Scientist: The target is a rubrerythrin diiron-binding domain-containing protein from a Deltaproteobacteria bacterium. Its site is awkward: greasy side chains lie along helices, with lysines, acids, an arginine and histidines among them. A binder has to cover the grease without burying a charge unpaired. The candidate is a small helical protein of 65 residues.
Target sequence: MGNEESRKDYISKVFKAAFKSEMDGHVFYAHAADLTSDDFGKGVFNRLAAEELMHLDAIRTIAESLEKGGDWMNYKDALKAETAAKRESSVFPDDNELMEKLKVEQSDINAVSIAIENEERAVEFYNDLLKGAETPEERVFLTEILEMEKVHLKLLRWEYESLLKDGFWGDFMEFSVEKELG
Starting binder: MKKKSVLEKLIELADKYIEQVIEAYKKNKKYAENAEKKYKNFKAFLDSDDDDIDDEDFEAILNVR

A model of the two together, with the target as the first chain:
């Protein structure tokens, strides 16, 4: 019926927006990593780039499930699903050996500030899409993406405070431990 | 003459992006520049409200060098 065709168009637009957001974010973080000389800062941006790619793959997995007549897959389950990317091991290296912290440059602060602005726009964008969601499944999907973007924003704000207050990048592994101990 | 749905095209585009980005990373070859180039080639489709692109034109987008 007309309502079903309208819903298919909406779903397609939501996935287009999600794929665009994840690819755009991945490109940005990959460039930011290349431009950052400090090892901790490079590690932050490389990790964010890897996470954008993992999120793209999870969203793609959910889209594939829907295309095959299946249900909306839970995002956390999609993230754990075996995919070509996951099977071939981590794309980015693990944090390895002690890194020496270097004094940050103004360009580092600028890059993080731009990254924060980009994540804030993504959060606003997904909040607006969520207002148009009509089913619980659509709301869950958009909420999962939104929470993912909020986690990135929290990390970037924590790094921004570290850059301004301490003059060094924070170790993102300490951010993860603090959040878990919360 | 089966026509690919928009969602099928989106899935293929994401697969191609992920595959090519991982390949570029493993080759240690201008990773960020390669990712940006692939994204720019896909961006016109992602930004389009018009999903009438035929399958041959879509395949051309997927296989841009």
């Amino acid at each position: 019926m007309g309502n079903e065709e309208s819903r298919k168009d909406y779903i397609s637009k939501v996935f287009k927006a999600a794929f665009k957001s994840e690819m755009d974010g991945h490109v940005f973080y990959a460039h930011a990593a290349d431009l950052t000389s400090d090892d901790f800062g490079k590690g932050v941006f490389n990790r964010l780039a890897a996470e954008e790619l993992m999120h793209l793959d999870a969203i793609r997995t959910i889209a594939e499930s829907l295309e095959k007549g299946g249900d909306w897959m839970n995002y956390k389950d999609a993230l754990k699903a075996e995919t070509a990317a996951k099977r071939e091991s981590s794309v980015f290296p693990d944090d390895n050996e002690l890194m020496e912290k270097l004094k940050v440059e103004q360009s580092d602060i600028n890059a993080v500030s731009i990254a924060i602005e980009n994540e804030e726009r993504a959060v606003e964008f997904y909040n607006d899409l969520l207002k148009g969601a009509e089913t619980p499944e659509e709301r869950v999907f958009l909420t999962e993406i939104l929470e993912m973007e909020k986690v990135h924003l929290k990390l970037l704000r924590w790094e921004y405070e570290s850059l301004l207050k301490d003059g060094f990048w924070g170790d993102f592994m300490e951010f993860s431990v603090e959040k878990e101990l919360g | 003459m089966k026509k690919k749905s928009v969602l099928e095209k989106l899935i293929e585009l994401a697969d191609k992006y992920i595959e090519q980005v991982i390949e570029a990373y493993k080759k240690n070859k201008k990773y960020a520049e390669n990712a940006e180039k692939k994204y720019k080639n896909f961006k016109a489709f992602l930004d389009s409200d018009d999903d009438d692109i035929d399958d041959e034109d879509f395949e051309a987008i997927l296989n841009v060098r």

Colleague: On the binder, helix 1 lies against the target's Phe15, Phe19, Leu56 and Ala63, and helix 2 runs past Lys20 and Val27. Nothing here is measured: the structures are modelled, and each outcome comes from comparing how a structure prediction model rates the interfaces.

Scientist: First step: glutamine in place of Ala32, in the loop before helix 2. Is that version a better binder than the running best, which is still the start?

Colleague: No, it's predicted to be the poorer binder, so the start stays. Ala32 rests on the target's Ala30 and His31. Gln32 only grazes His31 and Asp34, and the binder's neighbouring Glu36 loses its hydrogen bond to His31. The longer side chain probably disturbs a snug spot.

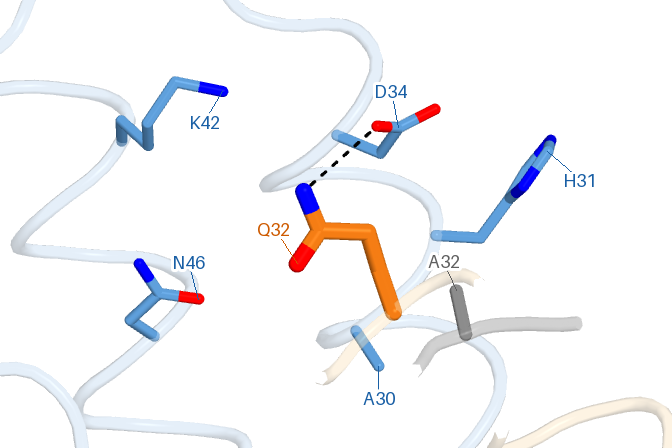
Glutamine in place of Ala32, with the old side chain gray, the new one orange and target residues, including Ala30, His31 and Asp34, blue. These views use one predicted model apiece and draw its polar contacts as dashes; the text goes by what most predictions agree on, which may be fewer bonds.

Scientist: Next, arginine in place of Tyr25, towards the end of helix 1. How does it fare against the running best?

Colleague: It is predicted to fare better, and Arg25 is carried forward. The contacts don't explain why. Tyr25 hydrogen-bonds to the backbone of the target's Val91 and packs against Val91 and Phe92, whereas Arg25 just brushes Phe92.

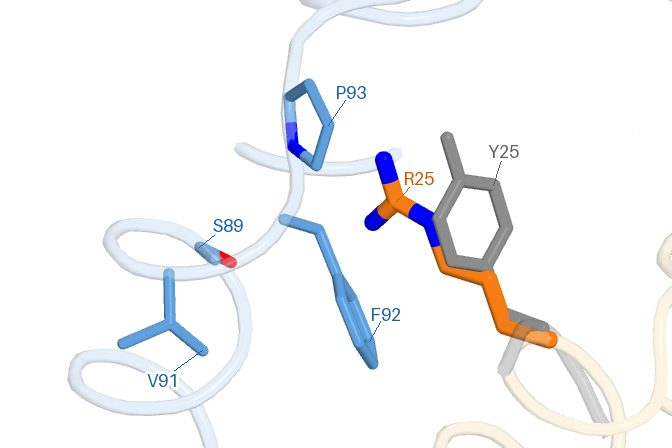
Arginine in place of Tyr25, near target residues Ser89, Val91, Phe92 and Pro93.

Scientist: Back to the loop, with Arg25 in place: tryptophan for Ala32. What does it do to predicted affinity for the target?

Colleague: It is expected to lower it, so Ala32 stays. Trp32 actually touches more, covering the target's Ala30, His31 and Asp34 and hydrogen-bonding to Asp34. But Glu36 again loses its bond to His31, and Tyr39 comes off Lys20. As with glutamine, bulk here seems to cost the neighbours more than it earns.

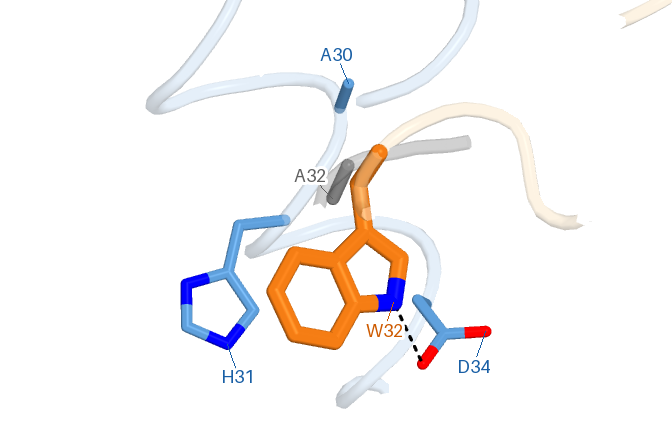
Tryptophan in place of Ala32, near target residues Ala30, His31 and Asp34.

Scientist: Now arginine in place of Asp15, mid-helix 1. Is it a better binder than the running best?

Colleague: No, it's predicted to be a far poorer binder, and the mutation is dropped. Asp15 forms a salt bridge with the target's Arg60. With arginine there, the model no longer settles on a docked arrangement. The likely reason is charge: an attraction becomes a repulsion.

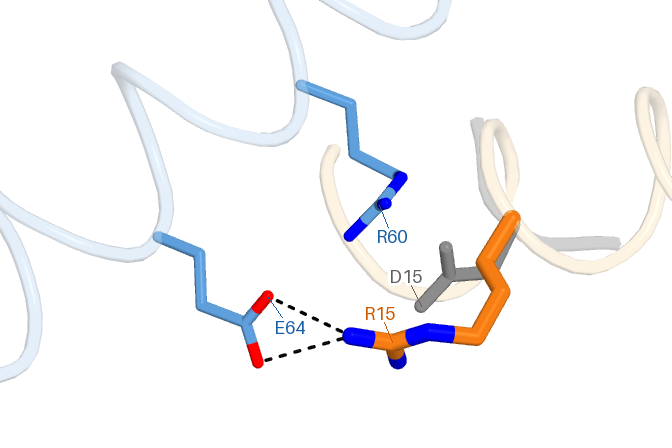
Arginine in place of Asp15, near target residues Arg60 and Glu64.

Scientist: Then lysine in place of Tyr39, on helix 2. How does it fare, briefly?

Colleague: Worse, by prediction, so Tyr39 remains. Tyr39 lies across the target's Lys20, Met23, Asp24 and Val27. Lys39 keeps the last three and gains a salt bridge with Asp24, but leaves Lys20. The new charge pair apparently doesn't make up for the lost aromatic ring.

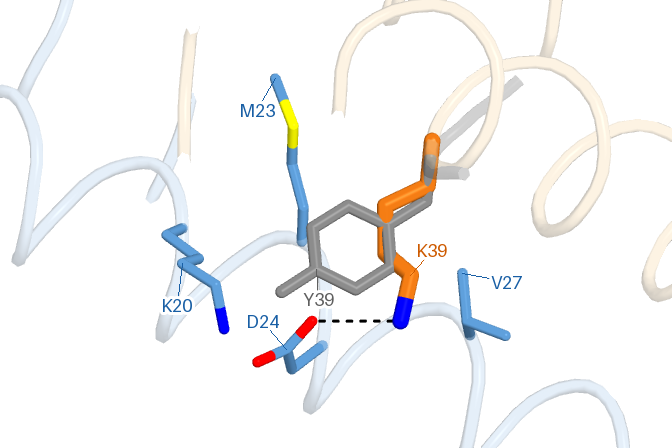
Lysine in place of Tyr39, near target residues Lys20, Met23, Asp24 and Val27.

Scientist: Two mutations together: methionine in place of Glu8, near the start of helix 1, and lysine in place of Ala35, early in helix 2. What happens to predicted affinity?

Colleague: It is predicted to drop a great deal, and neither is kept. Glu8 packs against the target's Glu67 despite the matching charge, and Ala35 lightly touches His26 and Val27. The variant has no dependable docked model, so there are no new contacts to read, and the pair can't be separated.

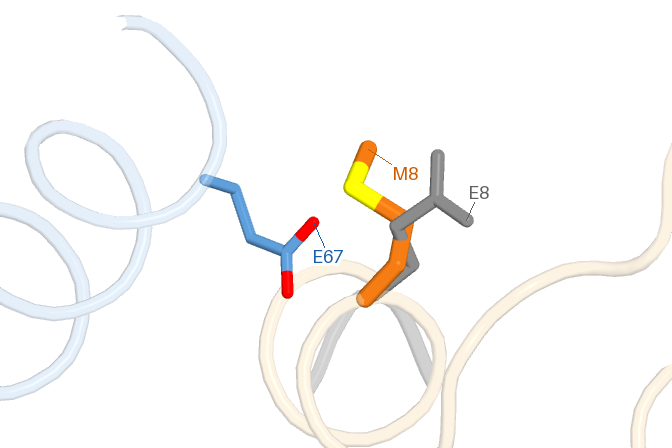
Methionine in place of Glu8, near target residue Glu67.

Scientist: Another pair: aspartate in place of Val6, at the start of helix 1, and valine in place of Arg25. Is this the better binder?

Colleague: No, a far poorer one by prediction, and the running best stands. Val6 packs on the target's Ser12, and Arg25 skims Phe92. Neither replacement can be placed reliably. Aspartate gives up valine's greasy surface, which may contribute, but the valine at 25 could matter too.

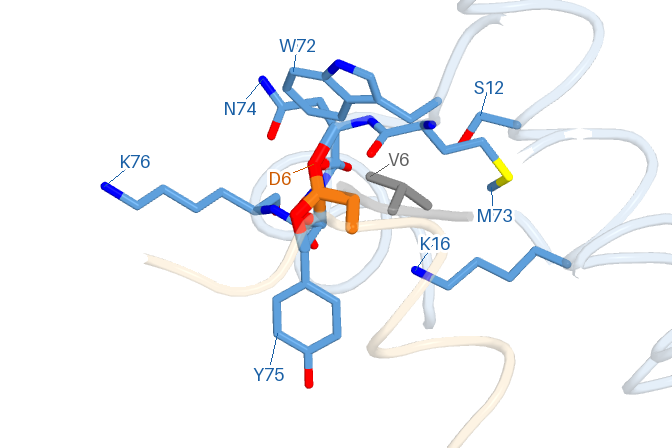
Aspartate in place of Val6, near target residues including Ser12, Lys16 and Trp72.

Scientist: Three at once: tryptophan in place of Leu13 on helix 1, glutamate in place of Asp47 at the end of helix 2, and tyrosine in place of Asp50 in the loop after it. How does that compare?

Colleague: It is predicted to fare about equally, so the running best is unchanged. Trp13 sits more firmly on the target's Met23, Glu47 keeps the salt bridge with Lys20, and residue 50 now bonds to Lys16 through its backbone. Against that, Leu7, Ile11 and Tyr17 each lose a contact. Gains and losses may roughly cancel.

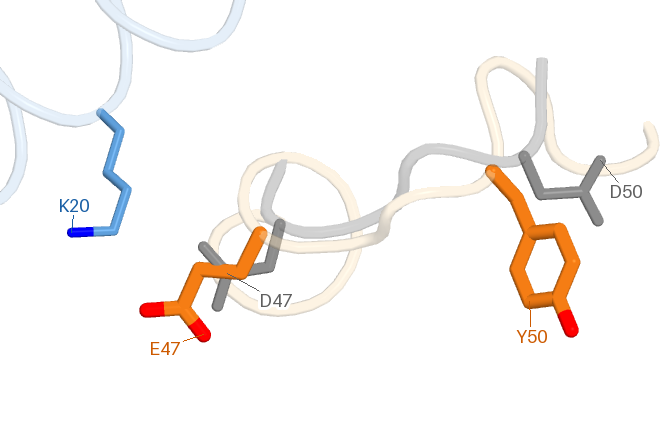
Glutamate in place of Asp47 and tyrosine in place of Asp50, near target residue Lys20.

Scientist: Next, threonine in place of Val6 with aspartate in place of Leu46, near the end of helix 2. The effect on predicted affinity?

Colleague: Strongly lowered, according to the model, and both are discarded. Val6 covers the target's Ser12, and Leu46 covers Lys20 and Met23. No trustworthy docking remains. Aspartate is a poor stand-in for leucine against Met23, though the threonine may share the blame.

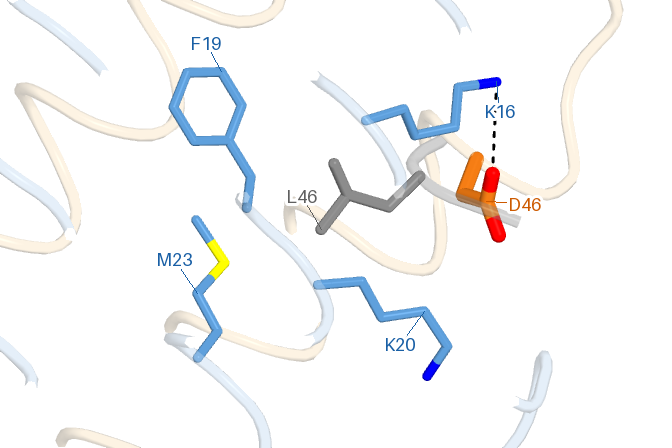
Aspartate in place of Leu46, near target residues Lys16, Phe19, Lys20 and Met23.

Scientist: Three more: proline in place of Glu8, leucine in place of Val21 further along helix 1, and phenylalanine in place of Ser48 at the end of helix 2. Better than the running best?

Colleague: No, it's predicted to be far poorer, and none is kept. Glu8 lies on the target's Glu67, Val21 on His26 and Leu53, and Ser48 bonds to Lys16 through its backbone. All of that becomes unreadable. Proline commonly disrupts helices, so it is a suspect, but only one of three.

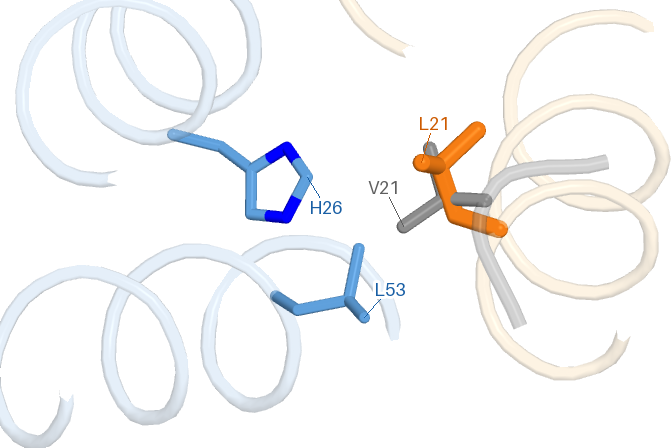
Leucine in place of Val21, near target residues His26 and Leu53.

Scientist: Now threonine in place of Ser5, just ahead of helix 1, with glutamine in place of Lys38 on helix 2. How does the variant fare?

Colleague: Better, by prediction, and both are carried forward. Thr5 keeps serine's hydrogen bond to the target's Glu67 and also packs on it, plausibly through its extra methyl group. Residue 38 has no lasting target contact before or after. Asp50 also replaces Asp51 as the salt-bridge partner of Lys16. The two mutations aren't tested apart.

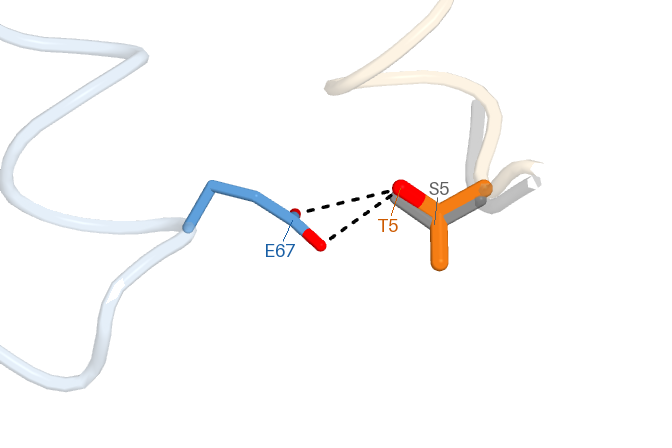
Threonine in place of Ser5, near target residue Glu67.

Scientist: With Thr5, Arg25 and Gln38 in place: asparagine for Tyr17, mid-helix 1, and aspartate for Leu46. What does the pair do to predicted affinity?

Colleague: It is expected to lower it severely, so both original residues stay. Tyr17 fills the space among the target's Met23, His26, Leu53 and Leu56 and hydrogen-bonds to His26, while Leu46 covers Lys20. The variant can't be docked with any certainty. Asparagine is too small and polar to replace that ring, but Asp46 is a confounder.

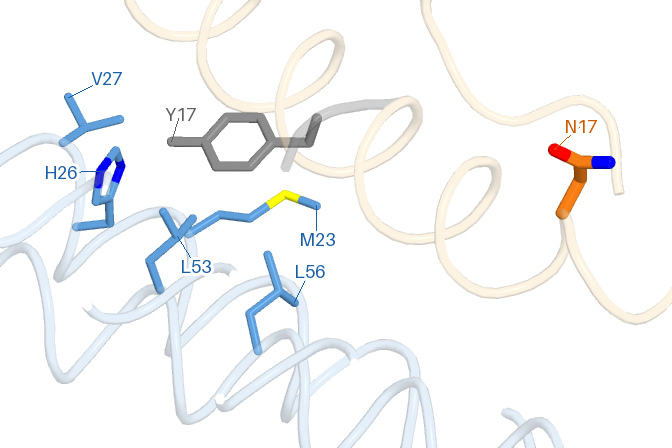
Asparagine in place of Tyr17, laid onto the earlier design's pose, near target residues including Met23, His26, Leu53 and Leu56.

Scientist: On helix 2, arginine in place of Glu36 and isoleucine in place of Leu46. Is that the better binder?

Colleague: No, the poorer one by prediction, and neither is adopted. Locally little changes: Arg36 still touches the target's Val27 and bonds to His31, and Ile46 still packs on Lys20. The losses are on helix 1, where Ile11 leaves Arg60, Leu13 leaves Met23 and Ala14 leaves Leu56. Why they follow isn't clear from the contacts.

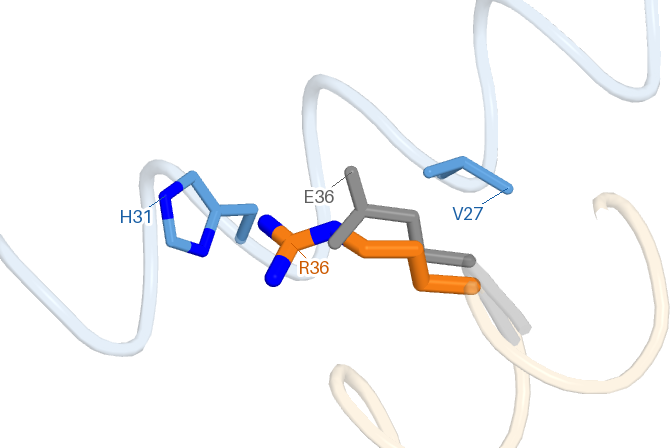
Arginine in place of Glu36, near target residues Val27 and His31.

Scientist: Three together: histidine in place of Ile11 on helix 1, tyrosine in place of Ser48, and histidine in place of Asp50. How does it do?

Colleague: Far worse, the model predicts, so the running best holds. Ile11 nestles against the target's Arg60, Ala63 and Glu64, Ser48 has its backbone bond to Lys16, and Asp50 has a salt bridge with Lys16. None survives in a believable model. Histidine is more polar than isoleucine, which may hurt beside Ala63, but the three can't be untangled.

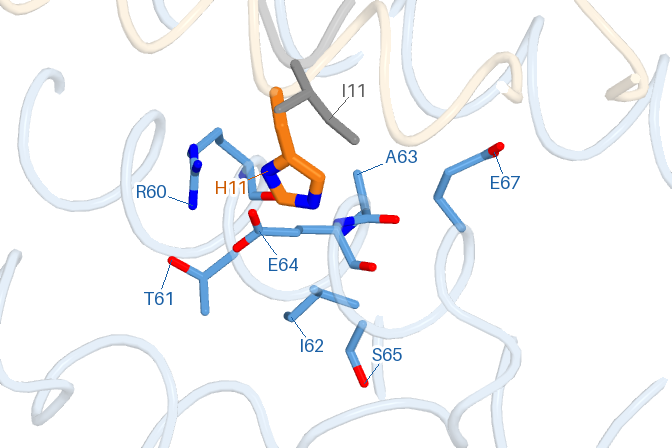
Histidine in place of Ile11, laid onto the earlier design's pose, near target residues including Arg60, Ala63, Glu64 and Glu67.

Scientist: A single one: serine in place of Asp47. Its effect on predicted affinity?

Colleague: Essentially none is predicted, and Asp47 stays. The salt bridge with the target's Lys20 goes, though Ser47 still packs on that lysine. Asp51 takes over from Asp50 in pairing with Lys16. With several acids nearby, losing one charge is probably affordable.

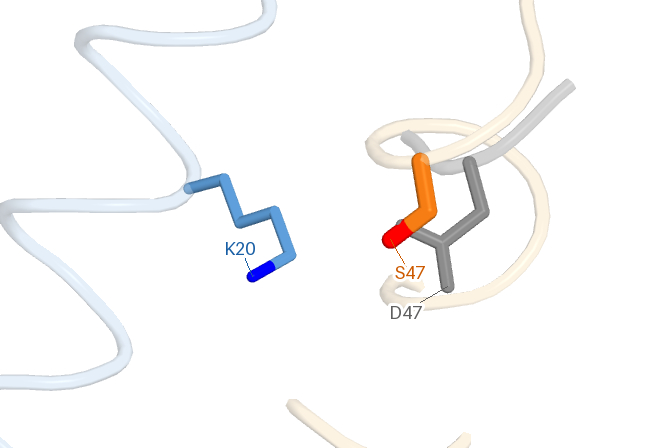
Serine in place of Asp47, near target residue Lys20.

Scientist: Three aromatic mutations: phenylalanine in place of Ile22 on helix 1, phenylalanine in place of Lys43 on helix 2, and tyrosine in place of Phe45, also on helix 2. Better than the running best?

Colleague: Yes, it's predicted to be the better binder, and all three are carried forward. Phe22 reaches the target's Leu53, Arg87 and Phe92. Phe43 covers Lys16, Phe19 and Lys20, where Lys43 barely met Lys20, a like charge. Tyr45 loses Phe45's contact with Lys16. Elsewhere, Lys30 gains a salt bridge with Asp34. Added aromatic surface is a reasonable explanation, but the credit is shared.

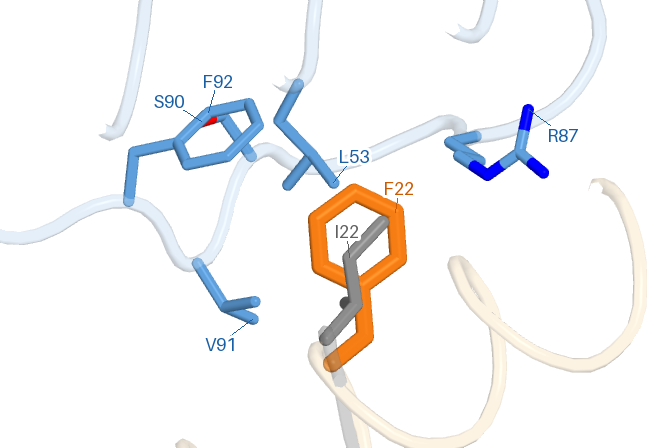
Phenylalanine in place of Ile22, near target residues including Leu53, Arg87, Val91 and Phe92.

Scientist: On that new background: glutamate in place of Lys40 on helix 2, leucine in place of Phe58 on helix 3, and glutamate in place of Arg65 at the tail. How does it fare?

Colleague: Much worse, by prediction, and none is kept. Lys40 only grazes the target's Val27, and the other two sites don't touch the target at all. Tyr31 loses Asp34 and Glu36 loses its bond to His31, while Val6 and Leu10 regain contacts. That doesn't account for so large a drop.

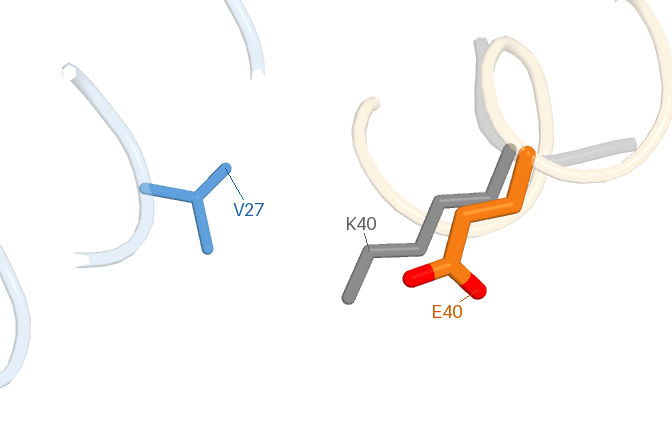
Glutamate in place of Lys40, near target residue Val27.

Scientist: So which design comes out on top?

Colleague: The one with Thr5, Phe22, Arg25, Gln38, Phe43 and Tyr45, predicted to be far better than the start.
Best design: MKKKTVLEKLIELADKYIEQVFEARKKNKKYAENAEKQYKNFFAYLDSDDDDIDDEDFEAILNVR

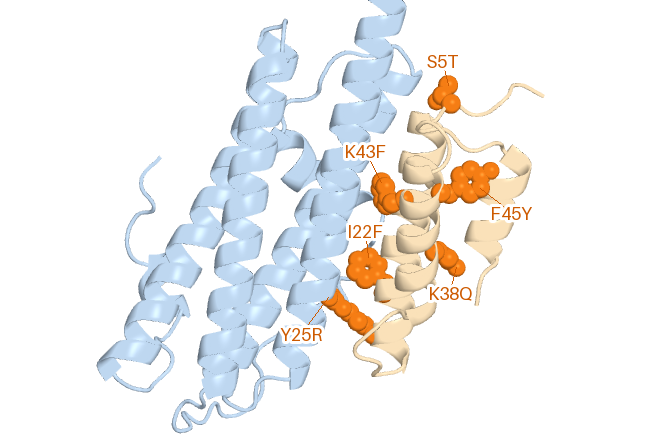
The whole complex, with the target pale blue, the binder pale orange and the side chains that differ from the start shown as orange spheres.

Scientist: What does this target want from a binder, then?

Colleague: The predictions favor a greasy face on helix 1. Leu7, Leu10, Ile11, Ala14 and Tyr17 cover the target's Phe15, Phe19, Leu56 and Ala63, with Tyr17 also reaching His26. Polar replacements at 11 and 17 appear only in failing combinations, so those warnings are provisional. The same goes for Val6 and Leu46.

The clearest single-site lessons are three. Keep an acid at 15 to pair with the target's Arg60, never a positive charge. Keep 32 small, since both glutamine and tryptophan do worse there. Keep the aromatic ring at 39, where lysine falls short despite its salt bridge.

Aromatics at 22 and 43 look promising beside Phe92 and Phe19, though they arrive together with Tyr45. Acids at 47, 50 and 51 suit Lys16 and Lys20, but no single one looks essential: serine at 47 changes little. Arg25 is favored over tyrosine for reasons the contacts don't show. And positions away from the interface still need care, as the combination involving 58 and 65 suggests.